Side-chain recognition between a minibinder and an Aha1-like domain

The target, an Activator of Hsp90 ATPase homologue 1/2-like C-terminal domain-containing protein, has the sequence: MSVDAVLDGDQLIASRQLGADPELVWTMFTTPAHLAAFWGGDHATVTPESVVVDLRVGGTFELETRGPDGSTHRLSFRYEAIDPPNRLVLTEPRTGLTTAISLRPSAGGTSVTIHQRRLPPELQTEQARAGLAGILRRLGAVADELTDERRRSR

The starting design, a helical minibinder of 63 residues, has the sequence: MLEEMVEEFTKDLPEDARERFLARLEILLTFRENLPGMTLEEKFERAVEVFEKSEEKREEEEQ

Predicted starting complex, target first:
């Protein structure tokens, strides 16, 4: 299944279809171990022990990433809205960058949409579009692995 | 080496312009998931590019 990702000014919208149902996908977006597996996308890795999820409005989602050049950075977001199993909204407090994650039941699985708004000019780039697309690609790979593992574990 | 690039680029800037540049650079350093595969040098170069365009517009608006 393909990822669709479009950059338009200060907005970036990416989507894909998953076979996993919305409840499973919700756990992937709210469980530290799962976030560690996909949030780095195609080119960065997440330090698994670094992931903090304080899942409440006003709470924090934090993690450390390592890029391909070995550099590390800590990311921090604030939860603005939480509507399980369908919607999460995050902000980055310094910039106001807003990320809305929508999970809709679709075709026996889930349609995932990530809509970023208020992108700073520095992030209004093809590299940012490709990075978000990579996160959705990795999300799909991890979802498939989880589904396969459950079938084999019986 | 990043520190040397920052010092060389900012040494002749007024303090307020220096602060605006550093804020832009920090954005690039912290948003790894949206910047796949960029090196620290490429992030620095992008920060300079955005800063220079923004400063050009600021100067035009003041004239």
């Amino acid at each position: 299944m393909s990822v669709d990702a479009v950059l338009d000014g200060d907005q970036l919208i990416a989507s894909r279809q998953l076979g996993a149902d919305p409840e499973l996908v919700w756990t992937m977006f709210t469980t530290p171990a799962h976030l560690a597996a996909f949030w780095g996308g195609d080119h960065a890795t997440v330090t698994p022990e670094s992931v903090v999820v304080d899942l409440r409005v006003g709470g924090t989602f934090e993690l450390e990433t390592r890029g391909p050049d070995g550099s590390t950075h800590r990311l921090s977001f604030r939860y603005e809205a939480i509507d399980p199993p369908n919607r999460l909204v995050l902000t980055e407090p310094r910039t106001g960058l807003t990320t809305a994650i929508s999970l809709r039941p679709s075709a026996g699985g889930t349609s995932v949409t990530i809509h970023q708004r208020r992108l700073p000019p520095e992030l209004q780039t093809e590299q940012a579009r490709a990075g978000l697309a990579g996160i959705l690609r990795r999300l799909g790979a991890v979802a498939d692995e989880l589904t396969d593992e459950r079938r084999r574990s019986r | 080496m990043l520190e040397e690039m920052v010092e060389e680029f900012t040494k002749d800037l007024p303090e307020d312009a220096r602060e605006r540049f550093l804020a832009r650079l920090e954005i690039l350093l912290t948003f790894r998931e949206n910047l796949p595969g960029m090196t620290l040098e490429e992030k620095f170069e992008r920060a300079v590019e955005v800063f220079e365009k923004s400063e050009e517009k600021r100067e035009e608006e003041e004239q």

The target site combines strands, loops and helices. It includes the stretch from Thr65 to Phe77, the region from Glu92 to Leu97, a largely helical segment from Pro120 to Gly131, and residues around Gly40. Every structure, and every gain, loss or tie described here, is computed rather than measured. Each variant is compared with the incumbent, the best design up to that point. Replaced residues always belong to the binder, and the residues they touch belong to the target.

The first variant changes Glu33 to Asn in a binder loop. The starting design cannot be placed reliably on the target, so the glutamate has no assignable contacts. Predicted affinity rises, and the variant becomes the incumbent. Asn33 hydrogen-bonds to the target backbone at Thr65 and Ser71, and to the Thr65 side chain. A short, neutral amide both donates and accepts hydrogen bonds, which probably suits this exposed backbone.

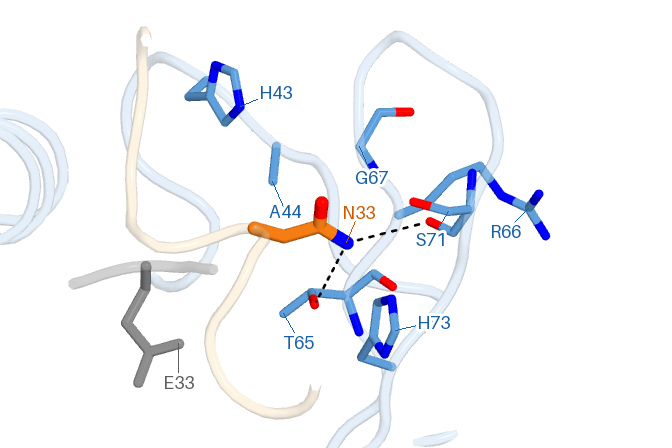
Glu33 to Asn near target Thr65 and Ser71, with the old binder laid onto the new pose, the old side chain gray, the new one orange and target residues blue. In every panel, a dashed line is a polar contact in that particular model; the discussion ignores those that don't recur across predictions.

Arg32 to Lys comes together with Asn34 to Leu. Arg32 forms a salt bridge with target Asp69 and both hydrogen-bonds to and rests against His73, while Asn34 only grazes Leu75 and its surroundings. The pair outperforms in silico and is carried forward. Lys32 keeps the salt bridge and the His73 packing, and hydrogen-bonds to Ser71. Leu34 settles against Gly40, and binder Arg46 gains contact with target Glu122. Glycine leaves room for a nonpolar neighbor, which may suit leucine, but the two effects cannot be separated.

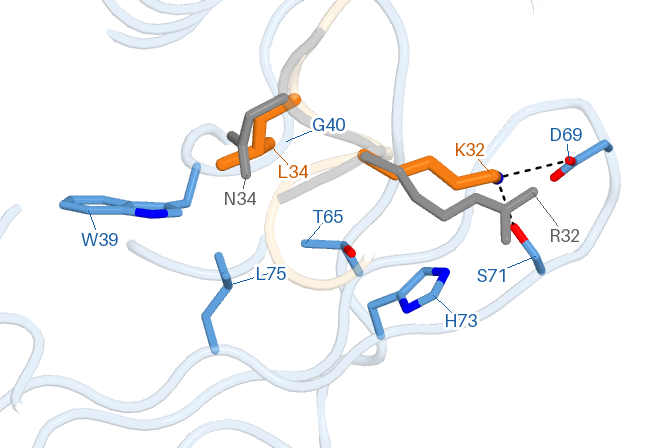
Arg32 to Lys and Asn34 to Leu, with target Gly40, Asp69, Ser71, His73 and Leu75.

Glu61 to Ala alters a residue near the end of the binder's third helix that has no lasting contact with the target. Predicted affinity holds level, and the incumbent stays. Alanine is equally detached, and binder Arg46 loses its packing against target Glu122 at no evident cost.

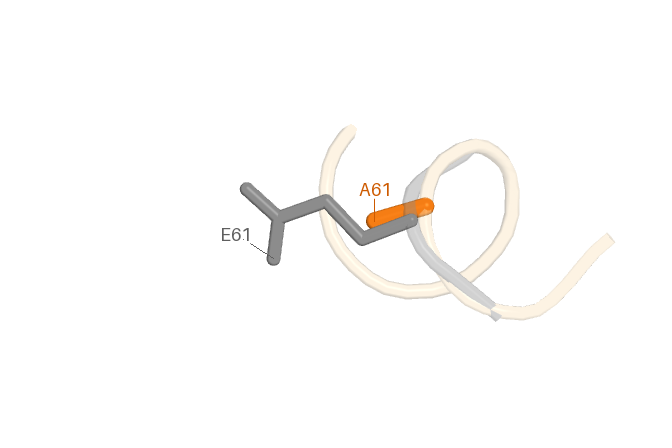
Glu61 to Ala, with no target residue near enough to draw.

The next variant combines Leu28 to Ala with Asn33 to Gly. Leu28 leans on target Glu122, and Asn33 lies along Thr65 to Gly67 while making its hydrogen bonds. The calculation strongly disfavors the pair and yields no dependable complex. Both replacements strip away side-chain atoms that touch the target, and glycine may also loosen the loop, so either could be responsible.

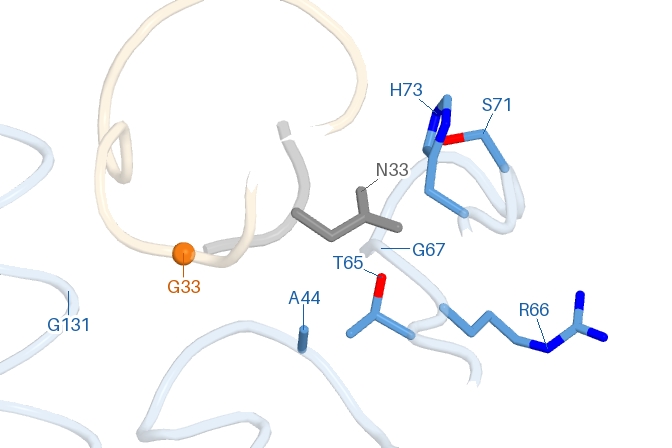
Asn33 to Gly near target Thr65, Gly67 and Ser71, with the variant laid onto the earlier pose.

Arg18 to Lys exchanges basic residues in the second helix, at a position with no stable target partner. The prediction is essentially a tie, so arginine remains. Lysine also stays clear of the target and preserves the charge, which probably explains the indifference.

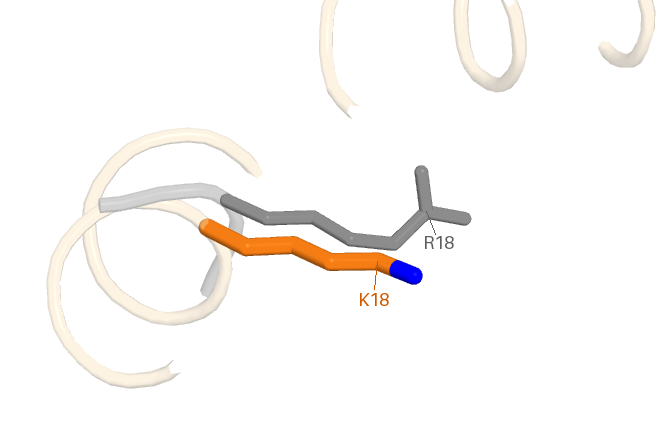
Arg18 to Lys, with no target residue close enough to show.

Arg24 to Asn, Leu34 to Phe and Arg46 to Met are made together. Arg24 forms a salt bridge with target Glu122, and Leu34 sits against Gly40. Arg46 hydrogen-bonds to the Pro121 backbone and touches Glu122 and Thr125. Predicted affinity falls sharply, and the binder's placement becomes uncertain. Removing both positive charges beside Glu122 is a plausible cause, though the phenyl ring might also crowd Gly40.

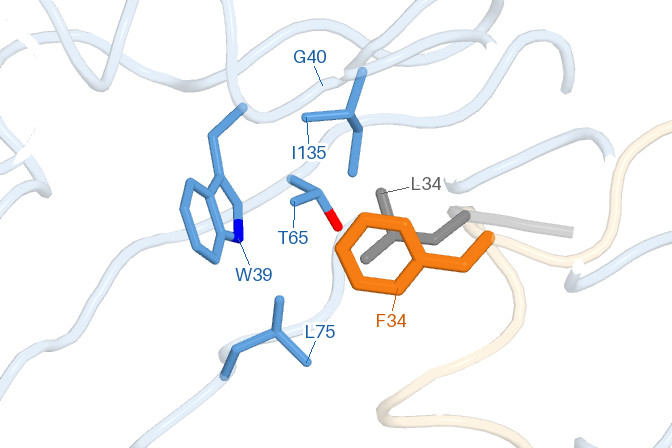
Leu34 to Phe, with target Trp39, Gly40, Thr65, Leu75 and Ile135.

Leu35 to Ile rearranges a loop side chain that lies across target Leu123, Gln127 and Ala128. The calculation shows no real preference, and leucine is retained. Isoleucine keeps Leu123 and Gln127 but lets go of Ala128, while binder Leu34 picks up target Thr65. This patch appears to accept either aliphatic shape.

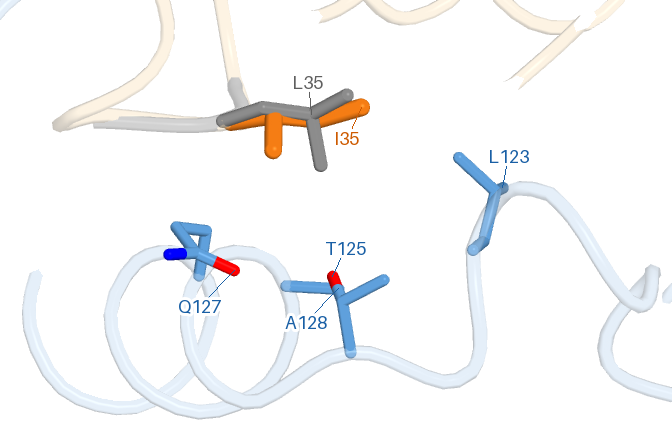
Leu35 to Ile, with target Leu123, Gln127 and Ala128.

Asn33 to Glu is paired with Glu52 to Leu. Asn33 bonds to the target backbone at Thr65, Gly67 and Ser71, whereas Glu52 has no regular partner. This variant comes out far behind in the prediction. Glu33 still lies along the strand and bonds to Gly67 and Ser71, but it loses the Thr65 hydrogen bonds and brings a negative charge close to target Asp69. Leu52 makes no lasting contact, so position 33 is the likelier cause, in keeping with the first variant.

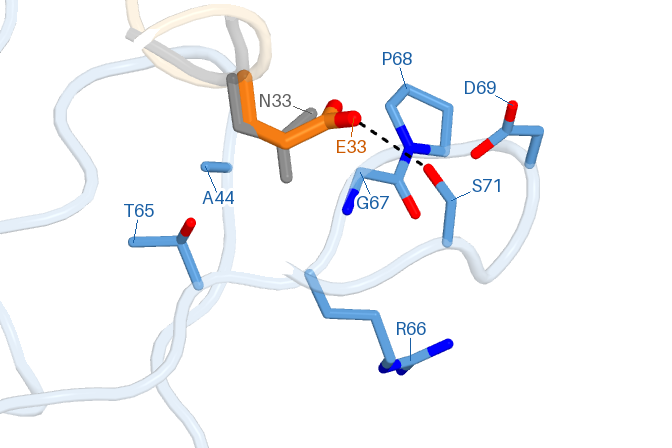
Asn33 to Glu, with target Thr65, Gly67, Asp69 and Ser71.

Another variant carries Glu26 to Asp, Asn33 to Gln and Leu35 to Pro. Glu26 merely brushes target Arg94, Asn33 bonds to Thr65 and the nearby backbone, and Leu35 covers the Leu123 patch. The set is expected to hurt badly, and no trustworthy arrangement emerges. Glutamine may hold the amide too far out, and proline constrains the loop while offering less nonpolar reach. Their shares, and that of Asp26, are unknown.

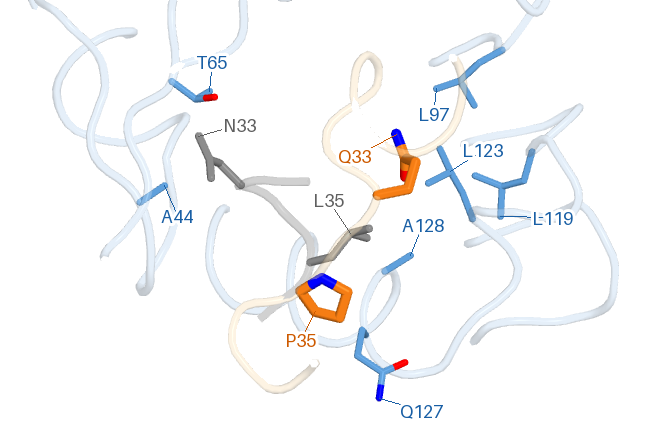
Asn33 to Gln and Leu35 to Pro near target Thr65, Leu123 and Ala128, with the variant laid onto the earlier pose.

Leu29 to Tyr and Val50 to Trp introduce aromatic rings into the second and third helices. Leu29 makes a backbone hydrogen bond with target His73, and Val50 fits against Pro121 and Glu122. The variant underperforms severely in silico, with no well-defined binding mode. A backbone bond need not depend on the side chain, so crowding by one or both rings seems a likelier explanation.

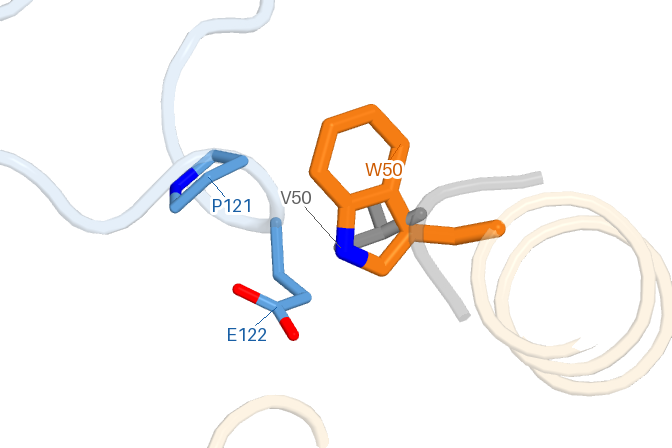
Val50 to Trp, with target Pro121 and Glu122.

Arg24 to Lys accompanies Val50 to Tyr. Both original residues touch target Glu122, the arginine through a salt bridge, and the valine also meets Pro121. Predicted affinity drops steeply, and the complex cannot be modelled with confidence. Lysine keeps the charge, which casts suspicion on the ring at position 50, although arginine's longer reach and broader hydrogen bonding may also matter.

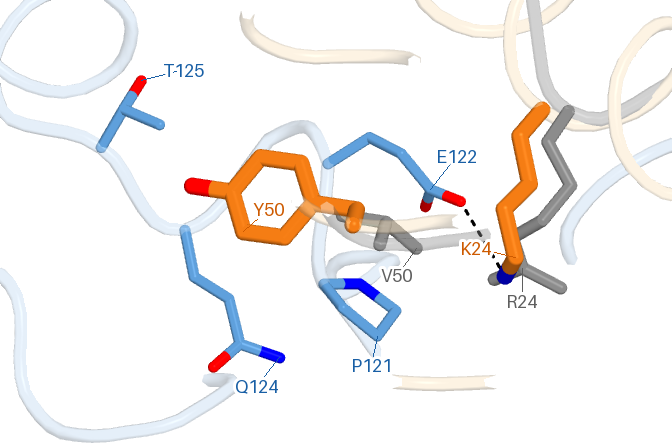
Arg24 to Lys and Val50 to Tyr, with target Pro121, Glu122, Gln124 and Thr125.

In the following variant, Leu35 to His joins Val50 to Leu. Leu35 rests on target Leu123, Gln127 and Ala128, and Val50 on Pro121 and Glu122. The combination is heavily disfavored by the calculation, which finds no reliable placement. Histidine puts a polar ring on a largely nonpolar patch, and leucine is longer than valine. Either could disturb the fit.

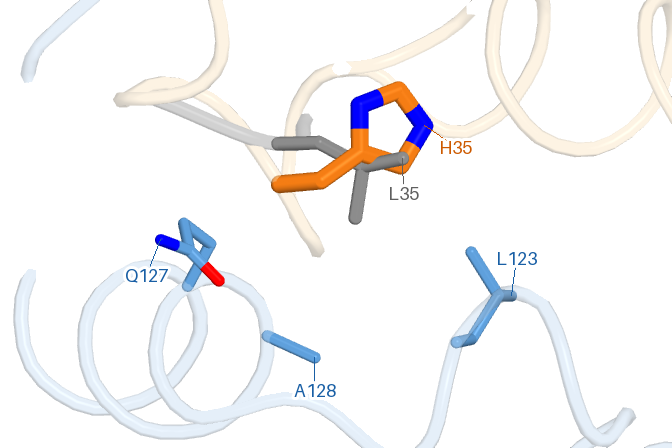
Leu35 to His, with target Leu123, Gln127 and Ala128.

Ala23 to Phe, Lys43 to Leu and Lys57 to Glu alter the second and third helices. None of the old residues is in sustained contact with the target. Predicted affinity rises greatly, and all three replacements enter the incumbent. Phe23 lies against target Arg94, which binder Ile27 now reaches too. Binder Leu29 and Thr30 gain packing against His73 and Leu75, respectively, while Ile27 leaves Pro120 and Lys32 loses Ser71 and His73. An aromatic face pairs well with arginine, making Phe23 the most visible explanation. Leu43 and Glu57 stay off the target but could contribute through the binder's fold or charge.

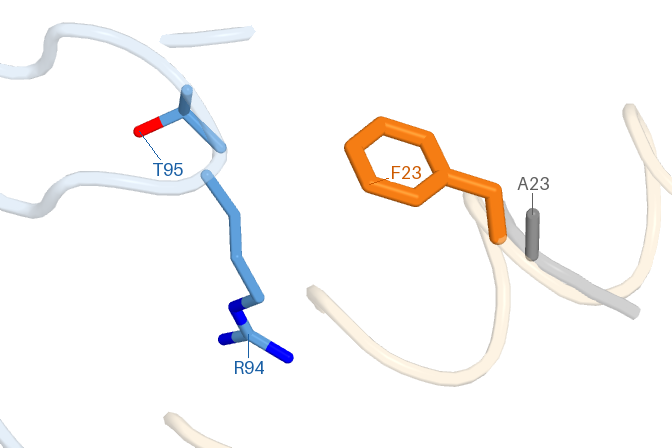
Ala23 to Phe, with target Arg94 and Thr95.

Thr39 to Ser, Ser54 to Ala and Glu59 to Arg likewise involve residues with no persistent target contact. The variant comes out even in the prediction and is not kept. The new side chains also lie outside the interface, and an added contact between binder Thr30 and target Arg94 brings no discernible benefit.

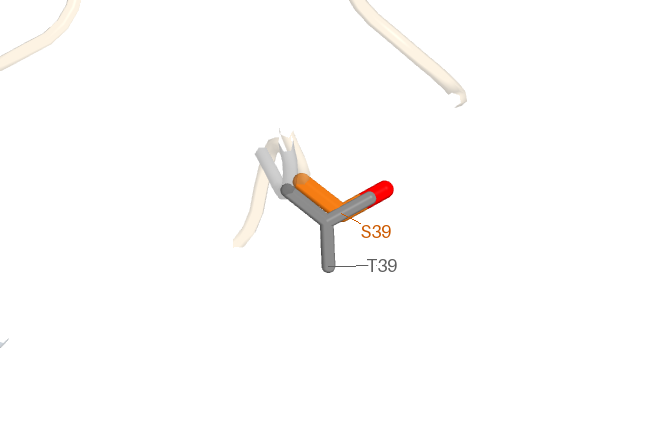
Thr39 to Ser, with no target residue within drawing range.

Phe23 to Asp is combined with Leu35 to Tyr. Phe23 covers target Arg94, and Leu35 occupies the Leu123 patch. A large fall in predicted affinity follows. Asp23 forms no stable contact, despite a charge that might attract arginine. Tyr35 keeps the partners leucine had, but binder Leu29 and Thr30 lose their packing against target His73 and Leu75. The missing ring at 23 may be responsible, or the bulkier residue at 35 may shift the binder.

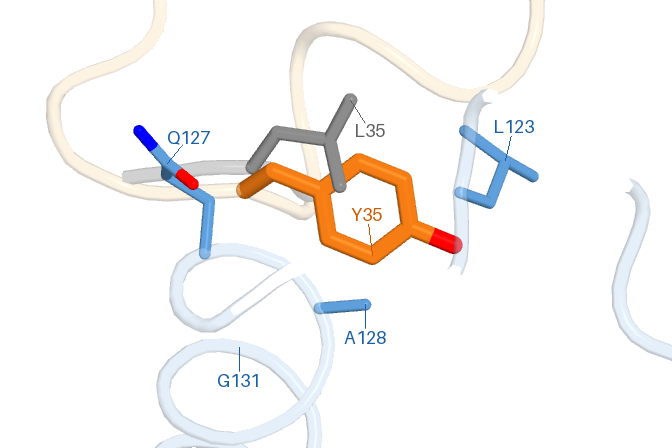
Leu35 to Tyr, with target Leu123, Gln127, Ala128 and Gly131.

Phe23 to Glu comes with Pro36 to Leu. The phenylalanine rests on target Arg94, and the proline nestles against His43, Ala130 and Gly131. The pair is expected to hurt greatly. Glu23 finds no lasting partner, and Leu36 moves over to Leu123 and Ala128. Binder Ile27 trades Arg94 for Glu122, and Asn33 loses its packing against Thr65. Even the longer acid seems a poor substitute for the ring, although losing proline's hold on the loop may count as well.

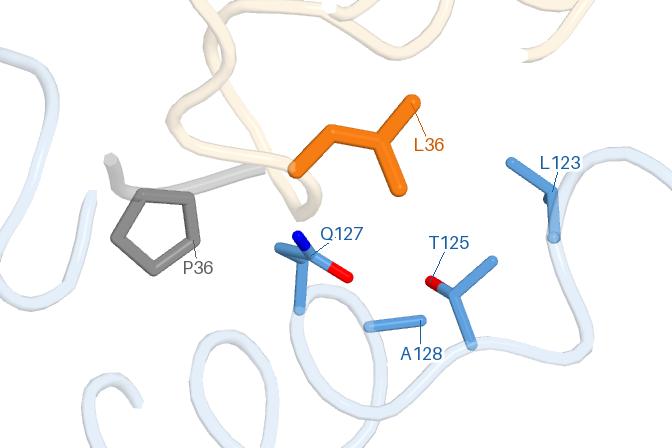
Pro36 to Leu near target Leu123, Gln127 and Ala128, with the old binder laid onto the new pose.

Leu28 to Met and Asn33 to Ala are made together. Leu28 touches target Glu122, and Asn33 hydrogen-bonds to Thr65 and Ser71. The variant underperforms in silico. Met28 preserves the Glu122 contact, but Ala33 only skims the strand, and binder Leu29 and Thr30 again lose their packing against His73 and Leu75. A methyl group cannot hydrogen-bond, so the missing amide is the more probable cause.

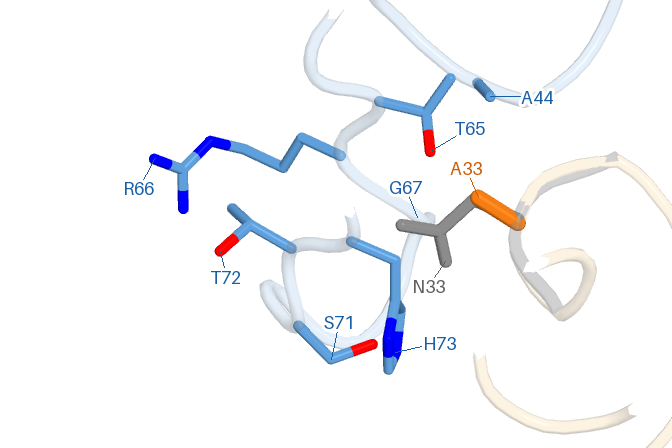
Asn33 to Ala, with target Thr65, Arg66, Gly67 and Ser71.

Glu42 to Asp and Phe51 to His change third-helix residues that have no consistent target partner. The calculation favors this variant, and it becomes the incumbent. Neither new side chain engages the target. Elsewhere, binder Lys32 regains its hydrogen bond to Ser71, Arg46 bonds to the Glu122 backbone, and Thr30 moves from Leu75 to Arg94. The effect is presumably indirect, and the contacts do not reveal how it arises.

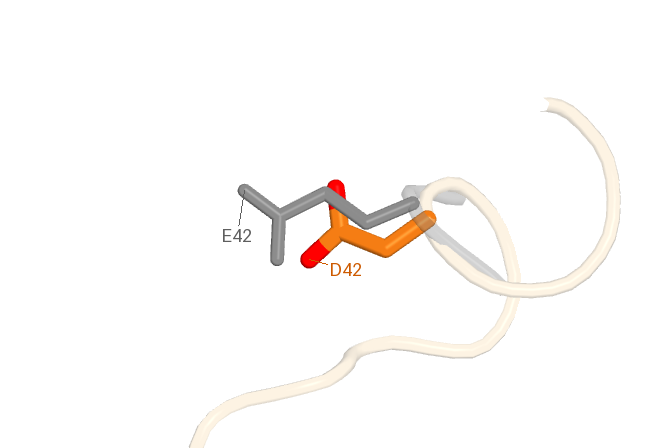
Glu42 to Asp, with no target residue near enough to appear.

Glu26 to Met, Asn33 to Asp and Val50 to Leu make up the next variant. Glu26 now forms a salt bridge with target Arg94, Asn33 bonds to Thr65 and Ser71, and Val50 meets Pro121 and Glu122. Predicted affinity falls, and the incumbent stands. Met26 touches Arg94 without the charge pairing. Asp33 hydrogen-bonds to Thr65, Gly67 and His73, but sits near the like charge of Asp69. Leu50 keeps valine's contacts, so it can be accommodated here, while binder Ile27 loses Arg94 and Leu123. The less favorable electrostatics at 26 and 33 are a reasonable explanation.

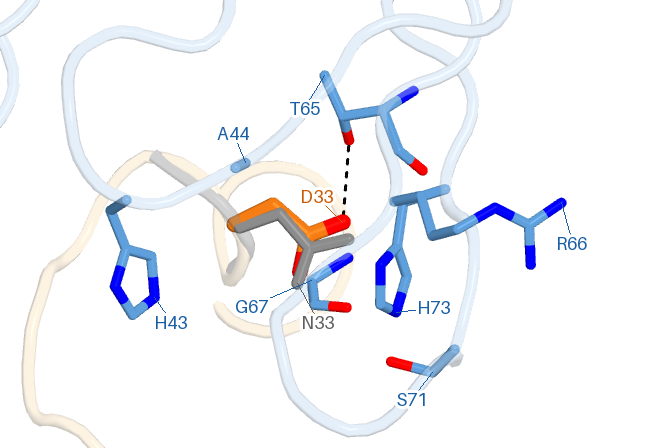
Asn33 to Asp, with target Thr65, Gly67, Ser71 and His73.

The best design overall carries Phe23, Lys32, Asn33, Leu34, Asp42, Leu43, His51 and Glu57. It comes out far ahead of the start in the prediction, with a confidently modelled interface, and has the sequence: MLEEMVEEFTKDLPEDARERFLFRLEILLTFKNLLPGMTLEDLFERAVEVHEKSEEEREEEEQ

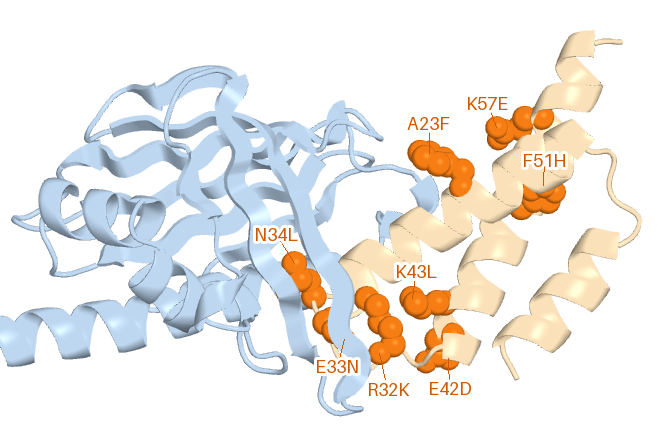
The whole final complex, with the target pale blue, the binder pale orange and side chains that differ from the start as orange spheres.

Against this target, the predictions favor a short, neutral amide at binder position 33, hydrogen-bonded to target Thr65 and the nearby backbone. This is the best-supported preference, since every variant with a smaller, longer or acidic residue there falls behind. The neighboring target Asp69 pairs with a basic residue at 32. Target Arg94 is best served by an aromatic ring at 23, with Glu26 supplying the salt bridge and Ile27 and Thr30 alongside. Around target Glu122, the favored arrangement keeps arginines at 24 and 46, leucine at 28 and a compact valine at 50.

The modelled nonpolar contacts come from binder Leu34 against Gly40 and Leu75, leucine or isoleucine at 35 against Leu123, and Pro36 against Ala130 and Gly131. Binder Phe31 lies against Leu75, Leu97 and Leu123, but is never varied. The calculations argue against acids at 23 or 33, rings at 29, 34, 35 or 50, and removal of the arginines near Glu122, although most of these warnings rest on combined replacements. Positions away from the interface are often neutral, yet the Asp42 and His51 pair shows that they too can raise predicted affinity.